# Interface variants of a nanobody designed against archaeal Rpo11

The starting design was a 119-residue nanobody modelled against a helix, a neighbouring strand and adjoining loops of Rpo11, a subunit of archaeal DNA-directed RNA polymerase. All structures and binding outcomes described here were computed, and none was measured.

Target sequence: MRPMEFKLVEKKKDMLKLEIADPDDTLIYPLIHELLQDKNVVEARYVTGHPQLDKPVLEIEVKEGKPQAALKKAAKSLSNQFLEARQLIEKQLG

Starting nanobody: EVQLVESGGGLVKPGGSLRLSCAASGFTVSNYVLAWFRQAPGKEREFVSKITNSGETAYADSVKGRFTISRDNAKNSLYLQMNSLRAEDTAVYYCARDQETPDGFDKIWGQGTLVTVSS

Predicted starting complex, target first:
Amino acid sequence: MRPMEFKLVEKKKDMLKLEIADPDDTLIYPLIHELLQDKNVVEARYVTGHPQLDKPVLEIEVKEGKPQAALKKAAKSLSNQFLEARQLIEKQLG
Amino acid sequence: EVQLVESGGGLVKPGGSLRLSCAASGFTVSNYVLAWFRQAPGKEREFVSKITNSGETAYADSVKGRFTISRDNAKNSLYLQMNSLRAEDTAVYYCARDQETPDGFDKIWGQGTLVTVSS
């Protein structure tokens, strides 16, 4: 399995567009849901296009600060959630 | 079929108030992040406010303290209470939900309701 790659397509003060090579929807969709829960995130969009002709693009717009910071925060939140789940499993099932 | 229908727009004087409604069908509003956007003539659609699944809210700086987003789960509806209205609030207001599709993740929009703030 090849790792996902993020390539910058467009960057503005409050908006970021990233092209995603080898996308993993099982990671991207939870990441978008985390982004949307962030009060600083105005919009998170993901457009896949034609699977053989296009590469998916993730667009993130924020109220203030840097959109890449919002993306990093969402990724860290997901990582923490999985860590918590592992800890619960270890505690309850040994 | 997922639908969002805005209502409550109209003509109001500066300093006045309006309450916009967004009736949702085809989904349960408490399961989604819902938002209001607006588009003034000749301008791009801009963010106004959002409410998350858990009920946390956020506002554009230009409306903070004057507008209040809320949700009524029993009526499956989203609201925007707009107070202390100004001429620059004149716009078509849109209700929006995010949607997973086979082609990605984007917004579903209502048809919009016009708010005119004028003397």
């Amino acid at each position: 399995m090849r790792p996902m790659e993020f390539k910058l397509v467009e960057k503005k003060k409050d908006m970021l567009k990233l092209e995603i090579a080898d996308p993993d929807d099982t990671l991207i969709y939870p990441l978008i849901h985390e982004l949307l829960q962030d009060k600083n995130v105005v919009e998170a969009r993901y457009v896949t296009g034609h699977p053989q002709l296009d590469k998916p693009v993730l667009e993130i717009e924020v109220k203030e600060g840097k959109p890449q910071a919002a993306l990093k925060k969402a990724a860290k939140s997901l990582s923490n959630q999985f860590l918590e789940a592992r800890q619960l499993i270890e505690k309850q099932l040994g | 079929e997922v639908q969002l229908v805005e209502s409550g727009g109209g003509l109001v004087k500066p300093g006045g108030s309006l309450r916009l409604s967004c009736a949702a069908s085809g989904f349960t509003v408490s399961n989604y992040v819902l938002a209001w956007f607006r588009q003034a003539p000749g301008k791009e659609r801009e963010f106004v406010s959002k409410i998350t699944n858990s009920g946390e809210t956020a506002y554009a700086d230009s409306v903070k303290g004057r507008f209040t987003i809320s949700r009524d789960n029993a009526k499956n509806s989203l609201y925007l209470q707009m107070n202390s209205l100004r001429a620059e609030d004149t716009a078509v207001y849109y209700c929006a939900r995010d949607q997973e599709t086979p082609d990605g993740f984007d917004k579903i929009w209502g048809q919009g309701t016009l708010v005119t703030v004028s003397s």

Numbering is sequential along each chain and follows no antibody scheme. In the binder's CDR2, K50 hydrogen-bonded to the target backbone at the end of the helix, while T52 and N53 met target Q37. In CDR3, F105 lay against target I32, H33, L36 and Y46, and the backbones of F105 and D103 paired with those of target Y46 and T48, respectively. Binder V33 and D98 touched target L36. From the framework, F37 and F47 covered target V42, and D61 formed a salt bridge with target K63.

Each mutant was made from, and compared with, the best design so far, termed the incumbent.

## 1. K50A/T101Y

K50A/T101Y reduced predicted binding. Binder K50 had hydrogen-bonded to the backbone of target L36, D38 and V41, whereas T101 in CDR3 only grazed target Y29. The mutant could not be placed reliably. Loss of the lysine's bonds is a plausible cause, although the edits were not separated.

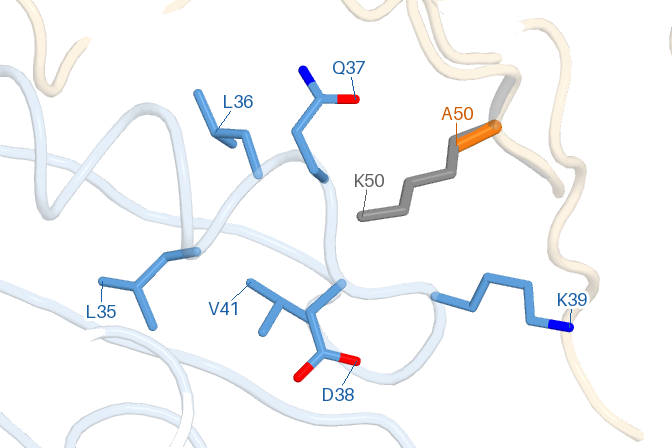
K50A laid onto the incumbent's pose, with the old side chain gray, the new one orange and target residues, including L36, D38 and V41, blue. These views use one predicted model apiece and draw its polar contacts as dashes; the discussion ignores those that don't recur across predictions.

## 2. D106E/K107L

The CDR3 pair D106E/K107L underperformed in silico. Binder D106 had formed a salt bridge with target R45, and K107 had rested against target E43. No dependable pose emerged. Glutamate lengthens the acid and leucine removes a positive charge near E43, so either might have disturbed the fit along this strand.

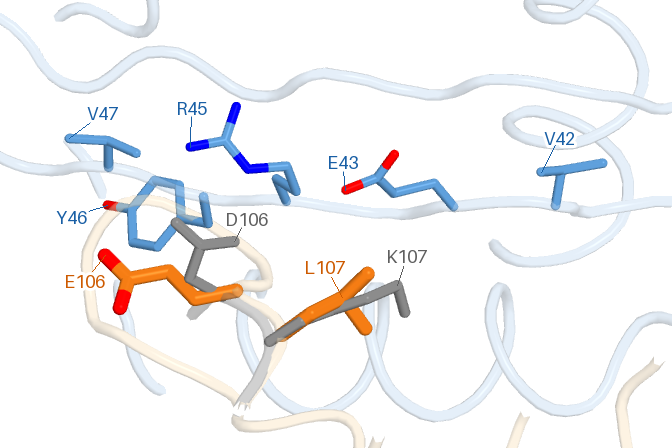
D106E/K107L overlaid on the incumbent's pose beside target E43 and R45.

## 3. N53T/E56D

Predicted binding improved with N53T/E56D, and this CDR2 mutant became the incumbent. T53 kept the hydrogen bond that asparagine had made to target Q37, adding packing and a backbone hydrogen bond with the same residue. D56 settled against target K39, which E56 had scarcely reached. Either closer contact could account for the gain.

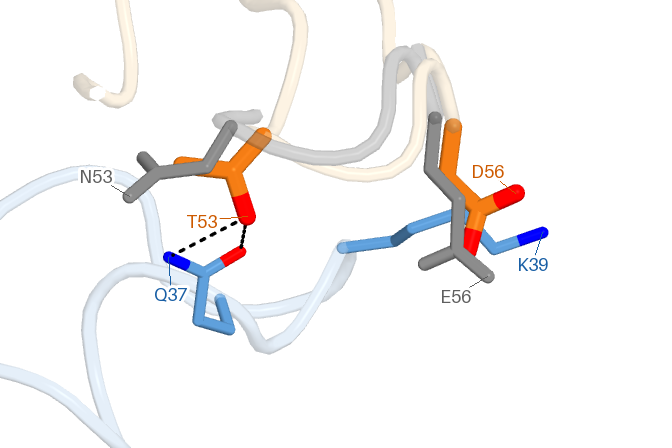
N53T/E56D with target Q37 and K39.

## 4. F105E

F105E was predicted to be very harmful. In the incumbent, this CDR3 ring sat among target Y29, I32, H33 and L36. The mutant had no convincing pose, probably because a carboxylate is costly to bury against such a largely nonpolar surface.

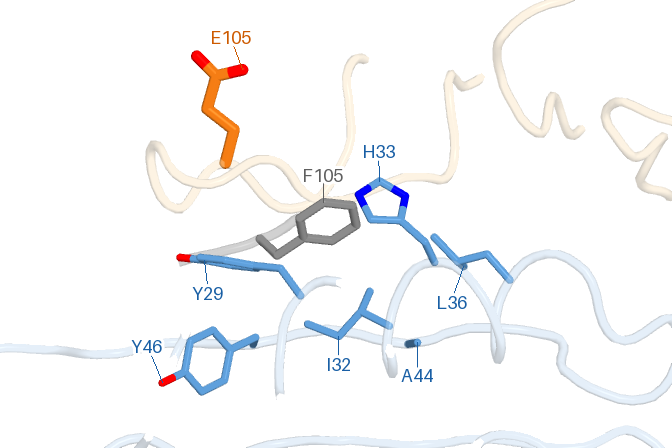
F105E superimposed on the incumbent's pose among target Y29, I32, H33 and L36.

## 5. K50Y

K50Y sharply reduced predicted binding, and the mutant's placement was uncertain. A lysine ammonium group suits the end of a helix, where backbone carbonyls lack their usual partners. A bulky, neutral tyrosine presumably could not reproduce the bonds to target L36, D38 and V41.

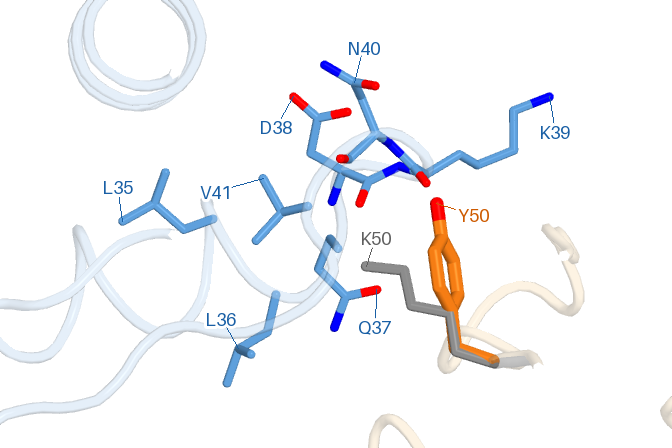
K50Y laid onto the incumbent's pose near target L36, D38, K39 and V41.

## 6. V33S/K50N

V33S/K50N was expected to hurt binding severely. With no reliable model of the complex, the explanation rests on the old contacts. Serine would offer target L36 less nonpolar surface than V33 in CDR1 had, and asparagine may be too short to reach the backbone groups held by binder K50.

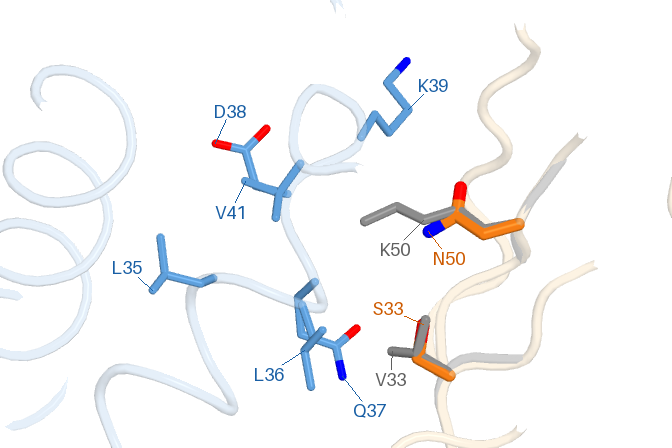
V33S/K50N overlaid on the incumbent's pose beside target L36, Q37, D38 and V41.

## 7. K50I/F105M

K50I/F105M fell far below the incumbent in silico and gave no trustworthy pose. The isoleucine side chain cannot donate hydrogen bonds to the target backbone, which may be explanation enough. Methionine kept binder position 105 nonpolar, but its own effect could not be distinguished.

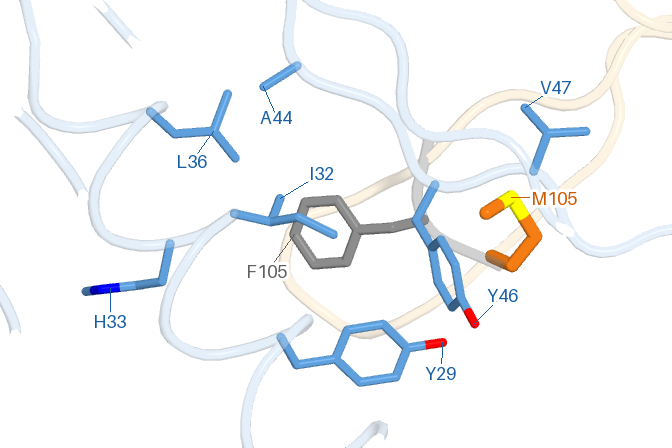
F105M with target Y29, I32, H33, L36 and Y46.

## 8. E100Y/D103W

The CDR3 edits E100Y/D103W were predicted to be harmful. Y100 retained packing on target Y29 and added packing and a hydrogen bond with H33. W103 preserved the backbone-mediated bonds to target T48 and also reached G49. These contacts do not explain the decline.

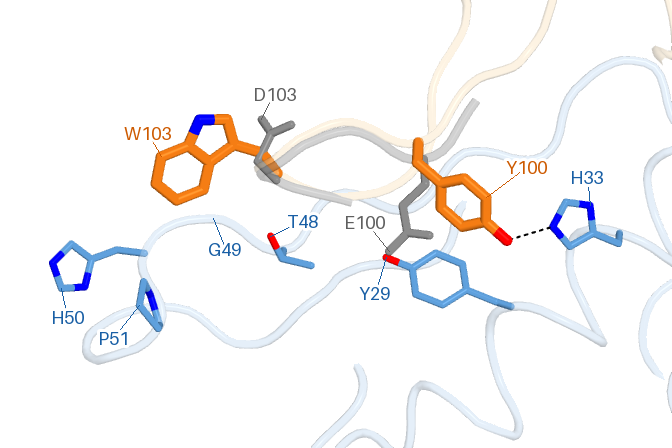
E100Y/D103W with target Y29, H33, T48 and G49.

## 9. K50E/T57I

Predicted binding was greatly reduced by K50E/T57I. Binder T57 in CDR2 had only brushed target K39, making the charge reversal at position 50 the likelier cause: an acid would tend to repel the carbonyl oxygens that lysine had engaged. The mutant's orientation remained unresolved.

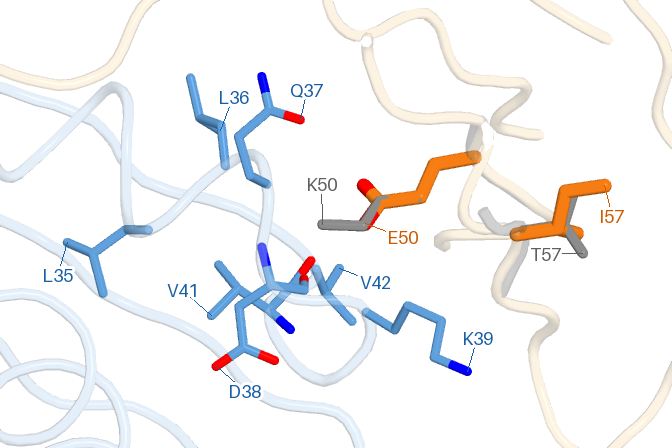
K50E/T57I superimposed on the incumbent's pose near target L36, D38, K39 and V41.

## 10. F105V

F105V left predicted binding essentially unchanged and was not carried forward. Valine gave up target H33 and L36, but packed against Y29, I32 and Y46 and kept the backbone pairing with Y46. Set beside F105E, this suggests that nonpolar character mattered more here than an aromatic ring.

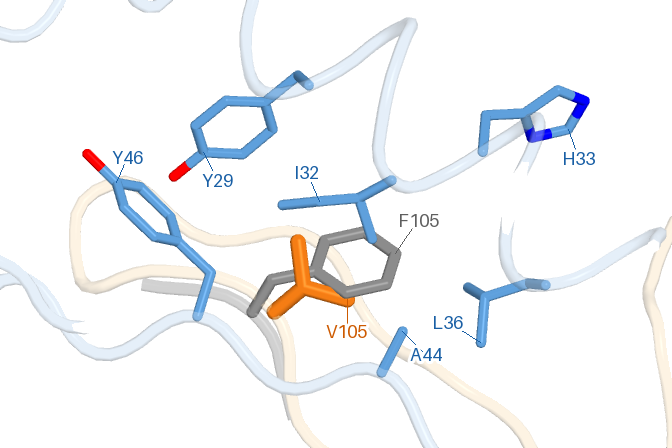
F105V among target Y29, I32, H33, L36 and Y46.

## 11. K50F

K50F underperformed by a wide margin in silico, and no clear binding mode was found. The phenylalanine side chain has no donor to replace lysine's bonds to the target backbone. As with tyrosine, a ring was apparently no substitute for a flexible, charged amine.

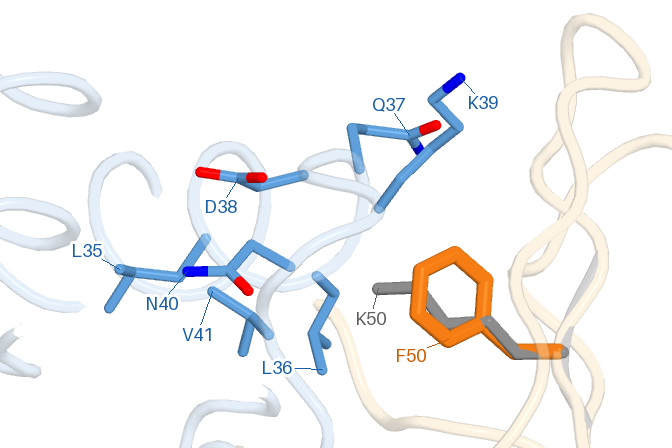
K50F laid onto the incumbent's pose beside target L36, D38, K39 and V41.

## 12. T53L/D106E

T53L/D106E was predicted to be strongly harmful. Leucine removed the binder's hydroxyl beside target Q37, while glutamate lengthened the side chain paired with target R45. The mutant could not be positioned with confidence, and the loss could not be assigned to either edit.

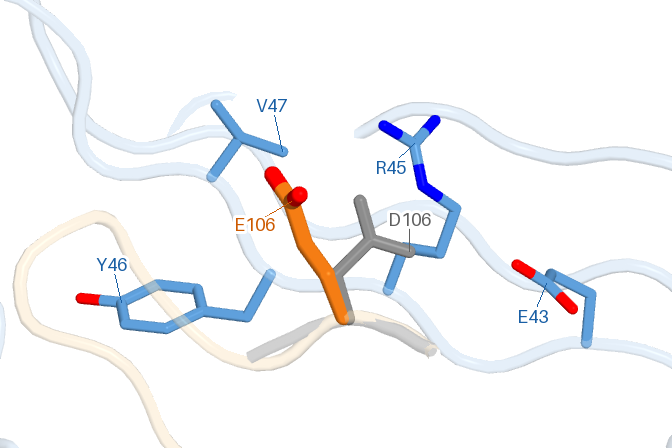
D106E with target E43, R45, Y46 and V47.

## 13. Q99G

Q99G outperformed the incumbent in silico and replaced it. Q99 in CDR3 had made no consistent target contact, and glycine only skimmed target L36. Further along the loop, however, binder K107 gained a salt bridge with target E43. Glycine may have acted indirectly, allowing CDR3 to settle more favorably.

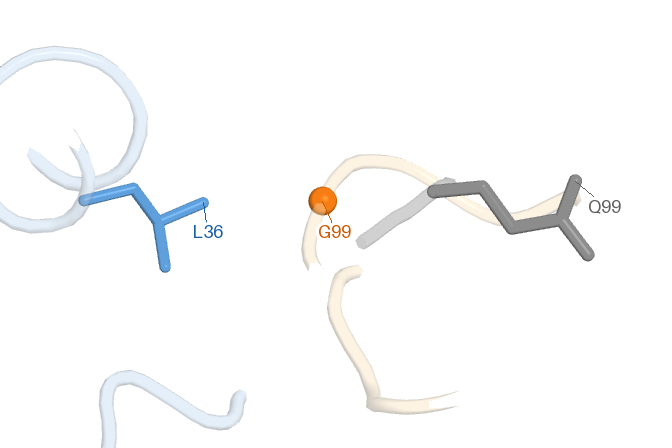
Q99G beside target L36.

## 14. T52I/D106Q

T52I/D106Q was expected to help, and both edits were carried forward. In CDR2, I52 packed against target Q37, as threonine had. In CDR3, Q106 exchanged the salt bridge with target R45 for packing on V47 and removed a negative charge near target E43. Framework F47 also gained contact with target K63. Relief of repulsion may have offset the lost bridge, but neither edit was tested alone.

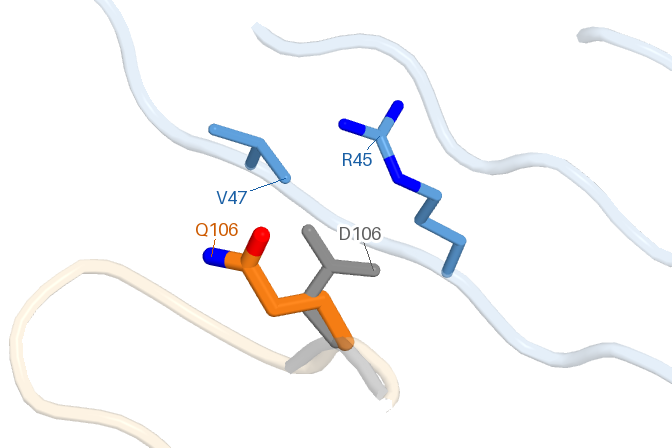
D106Q with target R45 and V47.

## 15. T53L/G104R

With T53L/G104R, predicted binding dropped steeply. Binder T53 had hydrogen-bonded to target Q37, and G104 in CDR3 had lain just within reach of target Y29 and Y46. No credible pose was obtained. Loss of the hydroxyl, crowding by arginine, or both could be responsible.

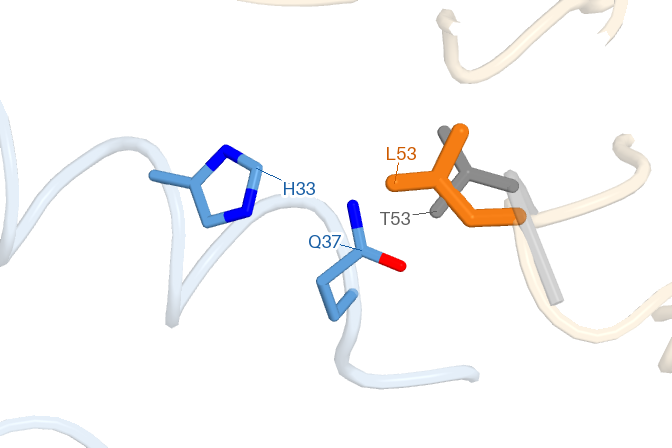
T53L with target H33 and Q37.

## 16. I52L

I52L was predicted to be harmless but offered no clear gain, so the incumbent stayed. Leucine maintained the packing on target Q37, and binder D56 regained contact with target K39. The site seemed indifferent to where this aliphatic side chain branched.

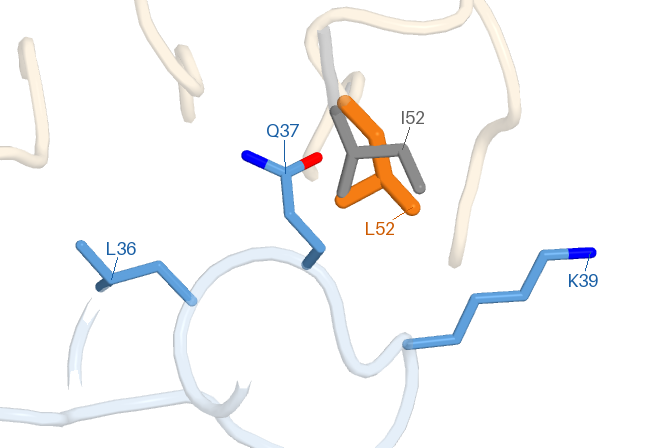
I52L with target L36, Q37 and K39.

## The final design and the target's preferences

The best design was mutant 14, which carried T52I/N53T/E56D/Q99G/D106Q. It far outperformed the start in silico, and its interface was modelled with confidence.

Final nanobody: EVQLVESGGGLVKPGGSLRLSCAASGFTVSNYVLAWFRQAPGKEREFVSKIITSGDTAYADSVKGRFTISRDNAKNSLYLQMNSLRAEDTAVYYCARDGETPDGFQKIWGQGTLVTVSS

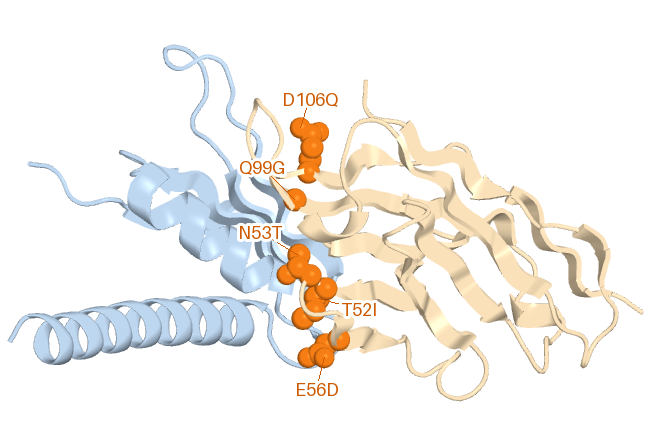
The final complex, with the target pale blue, the binder pale orange and side chains that differ from the start shown as orange spheres.

The predictions favor, most clearly, lysine at binder position 50, bonded to the backbone of target L36, D38 and V41. Every mutant that replaced it underperformed, although only the aromatic replacements were tested alone. They also favor a nonpolar residue at binder position 105, with phenylalanine or valine covering the helix around target Y29 and I32 while its backbone pairs with target Y46.

Around these anchors, the preferred binder presented threonine at 53 and isoleucine or leucine at 52 to target Q37. It had glycine at 99, neutral glutamine at 106 and lysine at 107 opposite target E43. Of these, only the glycine was shown to improve predicted binding by itself. The framework contacts with target V42 and K63 persisted, but the residues making them were never varied.

The predictions argue against replacing binder K50 or placing an acid at 105. More tentatively, since the evidence came from paired edits, they disfavor leucine at 53, glutamate at 106, arginine at 104, leucine at 107, and large aromatics at 100 and 103 together.